# Redesigning a nanobody against a DUF4440 domain-containing protein

The target, a DUF4440 domain-containing protein from leotiomyceta: MTSIIQNSSPVDVVKAFIACVRTKDVEHMRKMMHPKATACLIRENEPHFKPLAEAIDPLAKAEQELVEVSWDEVEHIDGEYATVWATWSMHWDGELHQLGSSSYSCWKSPLSGWIILTMSDVARPPNDTVRV

The starting nanobody, numbered sequentially along its chain: EVQLVESGGGVVQPGGSLRLSCAASGSIFNAKWLAWYRQAPGKQRELVALIISGEAPDSADSVKGRFTISRVNAKDTVYLQMNSLRPEDTALYYCYMFQVKGRRVSTYWGQGTLVTVSS

The two are predicted to dock like this:
Amino acid sequence: MTSIIQNSSPVDVVKAFIACVRTKDVEHMRKMMHPKATACLIRENEPHFKPLAEAIDPLAKAEQELVEVSWDEVEHIDGEYATVWATWSMHWDGELHQLGSSSYSCWKSPLSGWIILTMSDVARPPNDTVRV
Amino acid sequence: EVQLVESGGGVVQPGGSLRLSCAASGSIFNAKWLAWYRQAPGKQRELVALIISGEAPDSADSVKGRFTISRVNAKDTVYLQMNSLRPEDTALYYCYMFQVKGRRVSTYWGQGTLVTVSS
């Protein structure tokens, strides 16, 4: 019983969505997003647009252990609309694979509570442990 | 640079308990997540339990209800309480820390402590 509670905040929904990467629970992820949700993934300095479902569906068959963890979340809410910013890391089989940032837009559905409408992100290799 | 040193491994009968410790040579306060991994002979290293900063501890499905990760920041130490041990839990157990300080990301692994579960 890991369903999103009707009164979860936008940031709680996004964090639960991210946590499903580790369990590879794509069915649950789909319940946390609009059926027409879209993704824009920035890779190699180029934006790639696709349905969010296409971005997540391969997780169910991935052989790697995947752990995505986020931090420094920022949430803004205006009525039935919200955005969530997060910084994140992705580990494959215990090894740091990518670092990045994501932006989510969310809508408060009358039936479901907060669900994801869009996601965009940028990802970079882990050797970007830049000294500031 | 932080060093992680595991201890508490050993030989135990099925159904027994062990508590593993992971002592850090520096502060674990800034860790974004801490974890225990294990590697059984002939298998890939796998996540056993993790604590993400600001969240409740969690364990992998294979050990859920039996293993619990915890942390004591004042001692810079991470623990794994292992109950109801089974022969399939036999493995080298590794402590892991993912740390973020400002814009810097660091990952640290311990050397491992051996747990053997046999009758």
């Amino acid at each position: 019983m890991t369903s999103i509670i009707q009164n979860s905040s936008p940031v709680d929904v996004v964090k639960a969505f991210i946590a499903c990467v580790r369990t590879k629970d794509v069915e649950h992820m789909r319940k946390m997003m609009h059926p027409k949700a879209t993704a824009c993934l920035i890779r190699e300095n180029e934006p790639h647009f696709k349905p969010l479902a296409e971005a997540i569906d391969p997780l169910a068959k991935a052989e790697q252990e995947l752990v995505e963890v986020s931090w420094d979340e920022v949430e803004h809410i205006d009525g039935e609309y919200a955005t969530v910013w997060a910084t994140w890391s992705m580990h494959w089989d215990g090894e740091l694979h990518q670092l990045g940032s994501s932006s989510y837009s969310c809508w408060k559905s009358p039936l479901s509570g907060w669900i994801i409408l869009t996601m965009s992100d940028v990802a970079r290799p882990p050797n970007d442990t830049v000294r500031v | 640079e932080v060093q992680l040193v595991e201890s508490g491994g050993g030989v135990v009968q099925p159904g027994g308990s062990l508590r593993l410790s992971c002592a850090a040579s520096g502060s674990i306060f800034n860790a974004k997540w801490l974890a225990w991994y294990r590697q059984a002979p002939g298998k890939q290293r796998e996540l056993v339990a993790l604590i993400i900063s600001g969240e409740a501890p969690d364990s992998a499905d294979s050990v859920k209800g039996r293993f619990t990760i915890s942390r004591v920041n004042a001692k810079d130490t991470v623990y794994l309480q292992m109950n109801s041990l089974r022969p399939e839990d036999t493995a080298l157990y590794y402590c892991y820390m993912f740390q973020v300080k400002g814009r810097r990301v660091s990952t640290y692994w311990g050397q491992g402590t051996l747990v053997t579960v046999s009758s």

Every structure and binding outcome described here was predicted by computer rather than measured.

## 1. L50A + R104N

The first variant introduced L50A + R104N, and predicted binding declined. In the binder's CDR3 loop, R104 had rested against target R131 and hydrogen-bonded to the backbone of target V132, while L50 in CDR2 had grazed target R22 and V67. Neither shorter replacement made a lasting contact. The binder also shifted, breaking its E55 salt bridge to target K15. The starting design remained the running best.

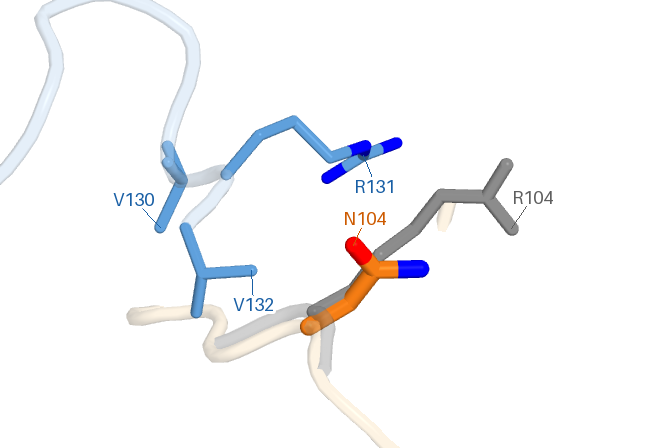
R104N beside target V130, R131 and V132, with the old side chain gray, the new one orange and target residues blue. Here and below, any dashes link polar atoms that lie close in one sampled model; the text goes by what most predictions agree on, which may be fewer bonds.

## 2. I52V + F98G + V100H

The I52V + F98G + V100H variant was predicted to bind far less tightly than the running best. Binder I52 had contacted target V69, V100 had touched target W71, and F98 had lain across target W71, S89, H91 and L96. No reliable pose emerged afterward. Losing the entire F98 side chain is a plausible cause, though the changes cannot be separated.

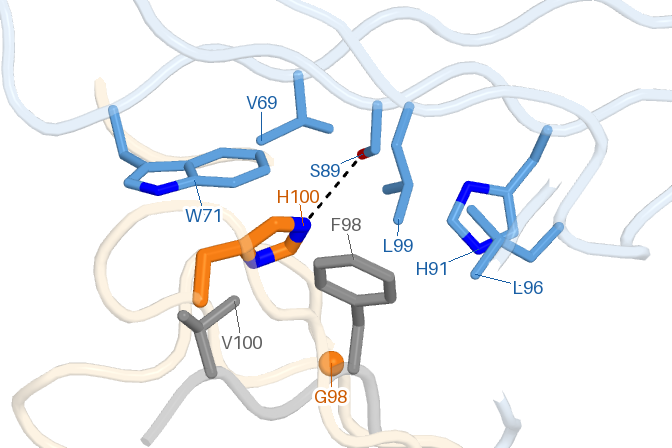
F98G + V100H near target W71, S89, H91 and L96.

## 3. K32F + I52P

For K32F + I52P, the computed result was a large decrease in binding. Binder K32, in CDR1, had leaned on target W71, and I52 on target V69, but the variant could not be placed with confidence. Proline may have distorted CDR2, or the rigid phenylalanine ring may have fitted poorly where a flexible lysine had been.

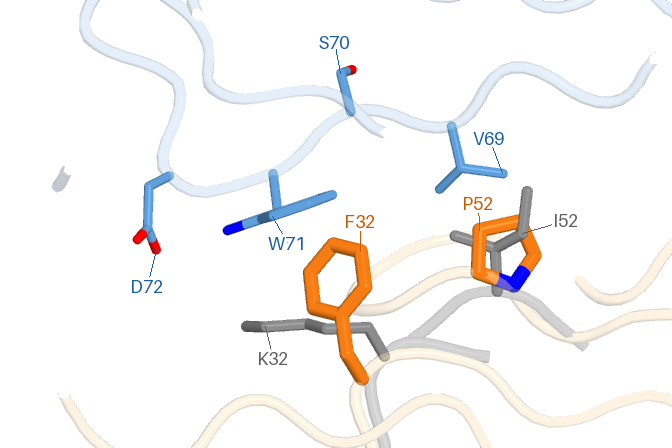
K32F + I52P alongside target V69, S70, W71 and D72.

## 4. W33L + F98L

The binder was altered by W33L + F98L, and its predicted grip tightened. In CDR1, W33 had covered target V67, V69 and H91, whereas L33 kept only V69. Binder L98 held on to target W71 and H91 but gave up S89 and L96. Elsewhere, binder L50 settled against target R22, and the salt bridge to target K15 disappeared.

Leucines may fit this largely nonpolar surface more comfortably than bulky rings, although the contacts alone do not explain the gain. Both changes were carried forward.

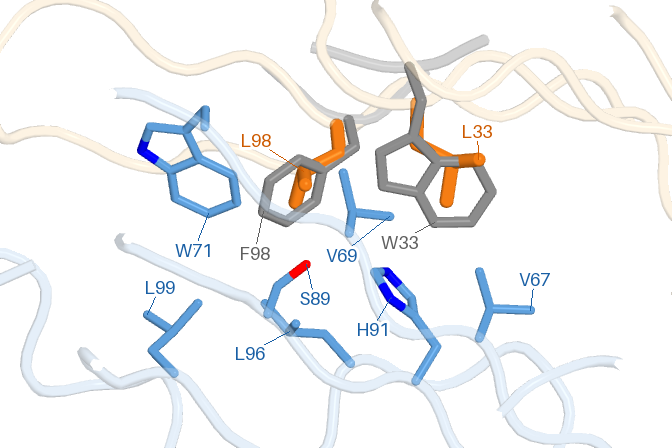
W33L + F98L with target V67, V69, W71 and H91.

## 5. E55D + L98A

Next came E55D + L98A, and the outcome was a steep decline in modelled binding. Binder E55 in CDR2 had only brushed target A19, while D55 formed a salt bridge with target K15. But A98 lost leucine's packing against target W71 and scarcely reached H91. Despite added contacts nearby, the result suggests that position 98 needs more hydrophobic bulk than a methyl group.

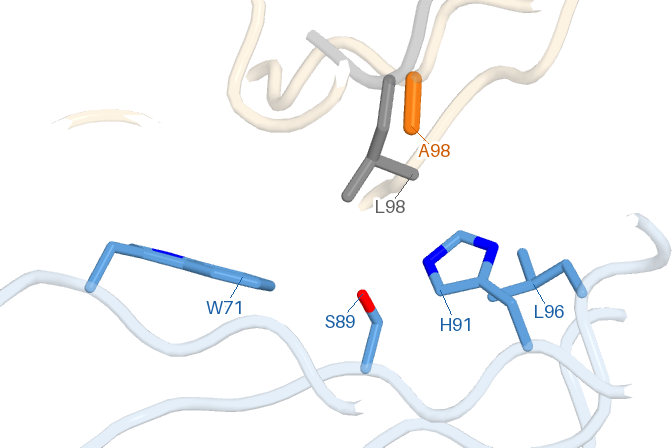
L98A facing target W71, S89, H91 and L96.

## 6. K32P + D58F

The K32P + D58F variant was expected to bind more tightly than the running best. Binder P32 preserved the contact with target W71. In CDR2, F58 gave up aspartate's salt bridge to target R22 but still lay against that residue and also reached target T23. Binder E55 took over the salt bridge, and binder E46 no longer sat close to the similarly negative target E65.

An aromatic ring can pack well along arginine, and proline may have steadied CDR1. Either could have helped, and both joined the running best.

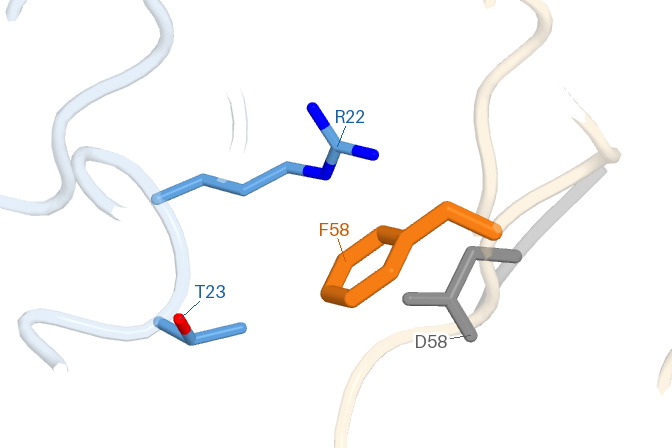
D58F next to target R22 and T23.

## 7. L33N + E55R

For L33N + E55R, the prediction was a sharp decrease in binding. Binder L33 had been packed against target V69 and H91, and E55 had paired with target R22. The variant had no dependable pose. Plausibly, asparagine was too polar for its patch, arginine was repelled by target R22 and K15, or both.

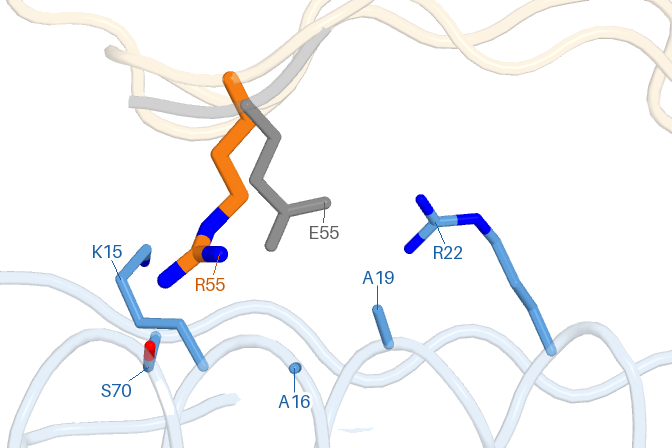
E55R, laid onto the earlier design's pose, near target K15, A19 and R22.

## 8. P32E + R103V

Altering the binder by P32E + R103V loosened its modelled grip. Binder E32 still met target W71. In CDR3, R103 had skimmed target R131 and V132, whereas V103 rested on target V130. Meanwhile, binder L98 lost target H91, which may have mattered more than the new packing. Neither change was kept.

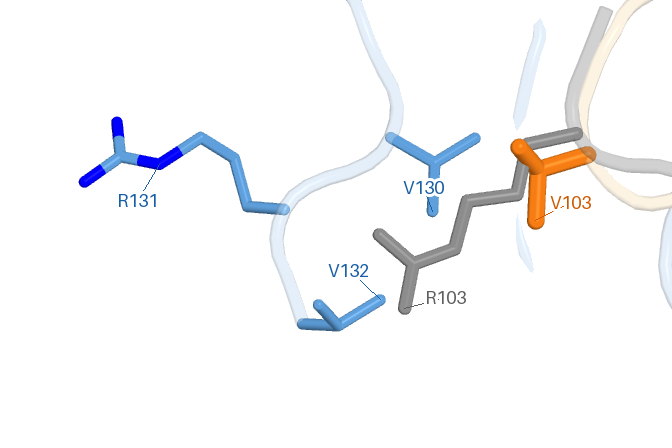
R103V beside target V130, R131 and V132.

## 9. L50E + R103Q

The binder received L50E + R103Q, and predicted binding fell steeply. Binder L50 had nestled against target R22 and V67; E50 retained V67 and formed a salt bridge with R22. Binder Q103 found no stable partner, and F58 lost target T23. The new salt bridge may not have repaid the cost of removing water from a charge beside valine.

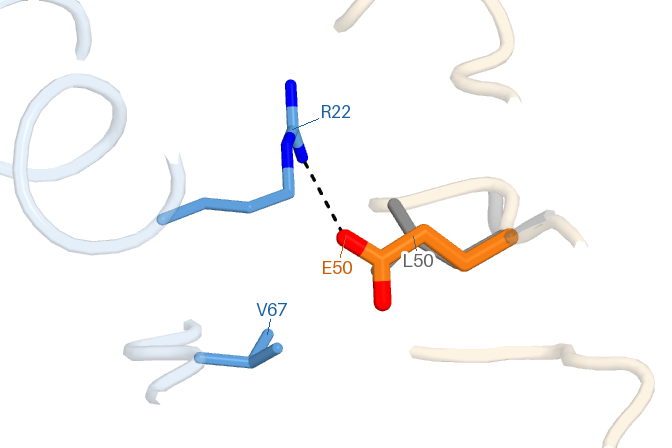
L50E with target R22 and V67.

## 10. F58I + V105I

The F58I + V105I variant was predicted to bind much less tightly than the running best. In CDR3, I105 added target W71 to valine's contact with target L99. However, binder I58 no longer reached target T23, and although it stayed on target R22, binder L50 and E55 both lost their hold there. The phenylalanine ring may help organize that cluster.

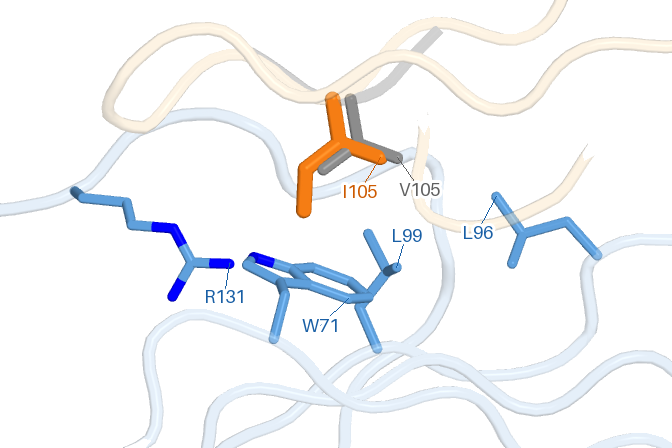
V105I near target W71, L96, L99 and R131.

## 11. P32F + V105R

For P32F + V105R, computed binding showed a large decrease. Binder P32 had sat against target W71 and V105 against target L99, and no trustworthy pose survived their replacement. A long, charged arginine seems a poor partner for leucine. Phenylalanine at position 32 was also suspect, having accompanied the same result in variant 3.

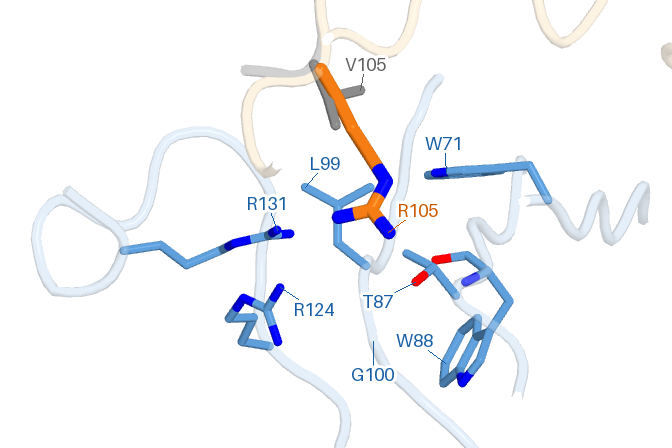
V105R, laid onto the earlier design's pose, near target W71, L99 and R124.

## 12. L33S + S53D

With L33S + S53D, the binder's predicted hold weakened. Binder S33 kept target V69 but lacked leucine's contact with target H91, and binder L50 slipped off target V67. In CDR2, D53 only grazed target K15, as serine had, so the added charge produced no salt bridge. Reduced hydrophobic packing is a likely explanation.

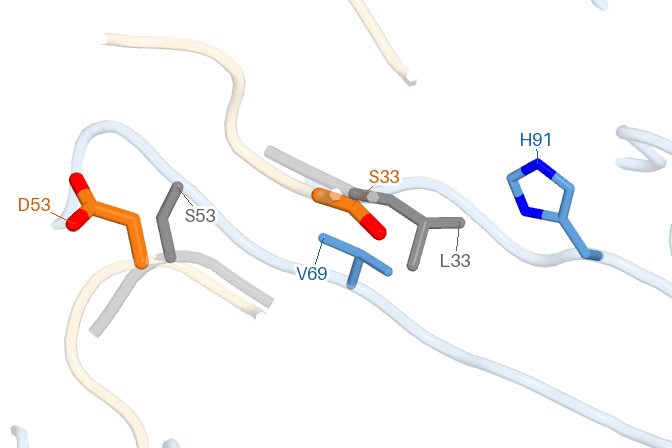
L33S + S53D with target V69 and H91.

## 13. F58T + R103G

The changes F58T + R103G brought a decline in computed binding. Binder G103 replaced arginine's faint contacts with a backbone-to-backbone hydrogen bond to target V130. Binder T58 touched target R22 but missed T23, and binder L50 and E55 again disengaged from R22. This echo of variant 10 strengthened the case for a ring at position 58.

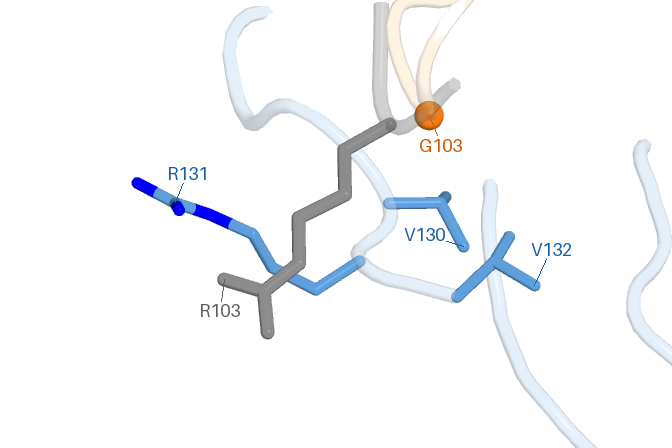
R103G alongside target V130, R131 and V132.

## 14. I52V + S53K + V100A

The I52V + S53K + V100A variant was predicted to bind more tightly than the running best. The changed residues kept their partners: V52 lay on target V69, K53 skimmed target K15, and A100 met target W71.

The gains appeared further along CDR3. The backbones of binder G102 and R103 hydrogen-bonded to target W71 and R124, respectively, and binder V105 reached W71, although binder T107 eased off target L96. A smaller residue at position 100 may have let the loop settle closer, but no variant isolated that effect. All three changes were carried forward.

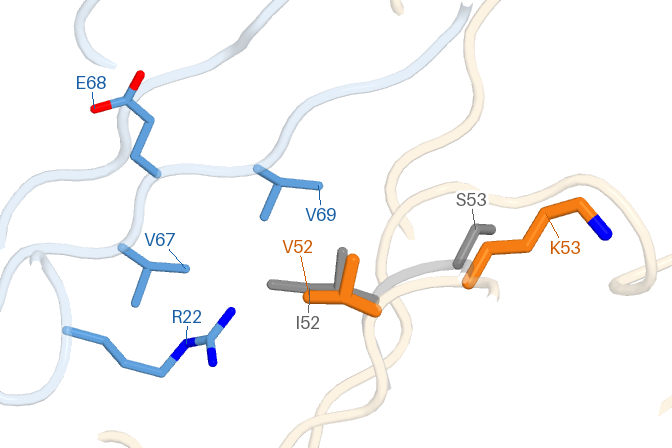
I52V + S53K near target R22, V67, E68 and V69.

## 15. L50Y + R103Q + T107Y

For L50Y + R103Q + T107Y, the modelled effect was a decrease in binding. Binder Y50 retained leucine's packing and added a hydrogen bond to target R22. Binder Q103 kept the backbone bond to target R124 without arginine's like charge, and Y107 turned a glancing contact into packing against target L96 and V130.

Losses elsewhere may have outweighed these gains. The binder's framework residues Q44 and L47 lost hydrogen bonds to target D93 and E65, respectively, and its E55 stopped packing against target K15.

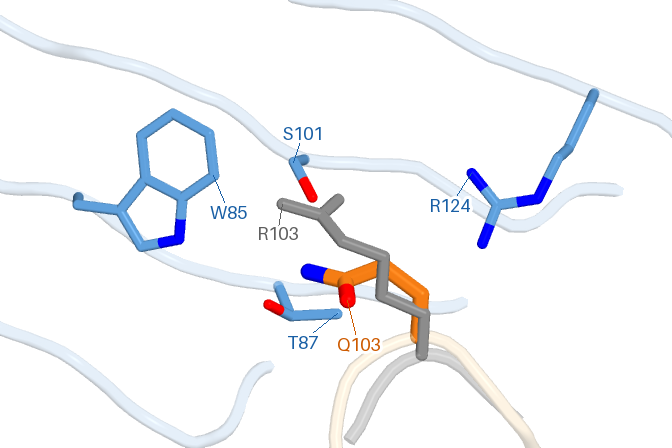
R103Q with target W85, T87, S101 and R124.

## 16. L33Y + T107A

The binder was altered by L33Y + T107A, and its predicted grip loosened. Binder Y33 extended leucine's contact with target V69 to V67 and H91, much like the original tryptophan, while A107 lost a light touch on target L96. Binder L98 also left target H91, and the hydrogen bonds from binder Q44 and G102 disappeared. The larger ring may have gained contacts at its neighbors' expense.

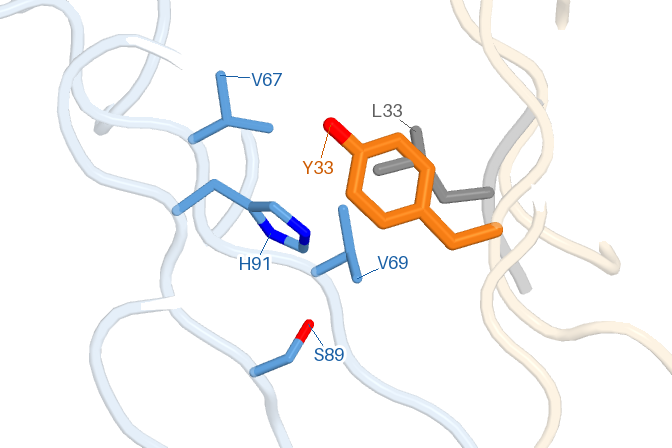
L33Y facing target V67, V69, S89 and H91.

## What this target wants from a binder

The best design was variant 14, predicted to bind far better than the start. It carried K32P + W33L + I52V + S53K + D58F + F98L + V100A.

Its sequence: EVQLVESGGGVVQPGGSLRLSCAASGSIFNAPLLAWYRQAPGKQRELVALIVKGEAPFSADSVKGRFTISRVNAKDTVYLQMNSLRPEDTALYYCYMLQAKGRRVSTYWGQGTLVTVSS

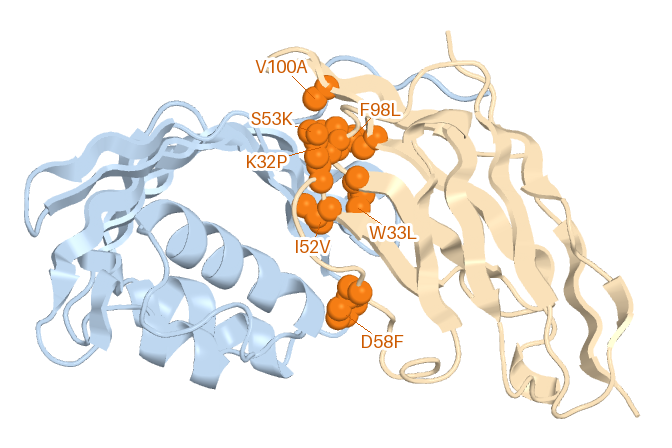
The final complex, with the target pale blue, the binder pale orange and side chains that differ from the start as orange spheres.

Because changes always came in groups, preferences at single positions are inferences. Across target V67, V69, W71, H91 and L99, the predictions favor modestly sized nonpolar binder residues: leucine at 33, 50 and 98, valine at 52 and 105, proline at 32 and alanine at 100.

At the target's helix, they favor phenylalanine at binder position 58 against target R22 and T23, and glutamate at 55 to pair with target K15 and R22. They also favor preserving the hydrogen bonds from the binder's framework (Q44 and L47) and CDR3 backbone (G102 and R103).

The predictions argue against phenylalanine at binder position 32, polar or bulky aromatic residues at 33, tiny residues at 98, arginine at 55 or 105, and replacing L50. A new salt bridge or broader contact often accompanied weaker predicted binding when existing interactions were lost along the way.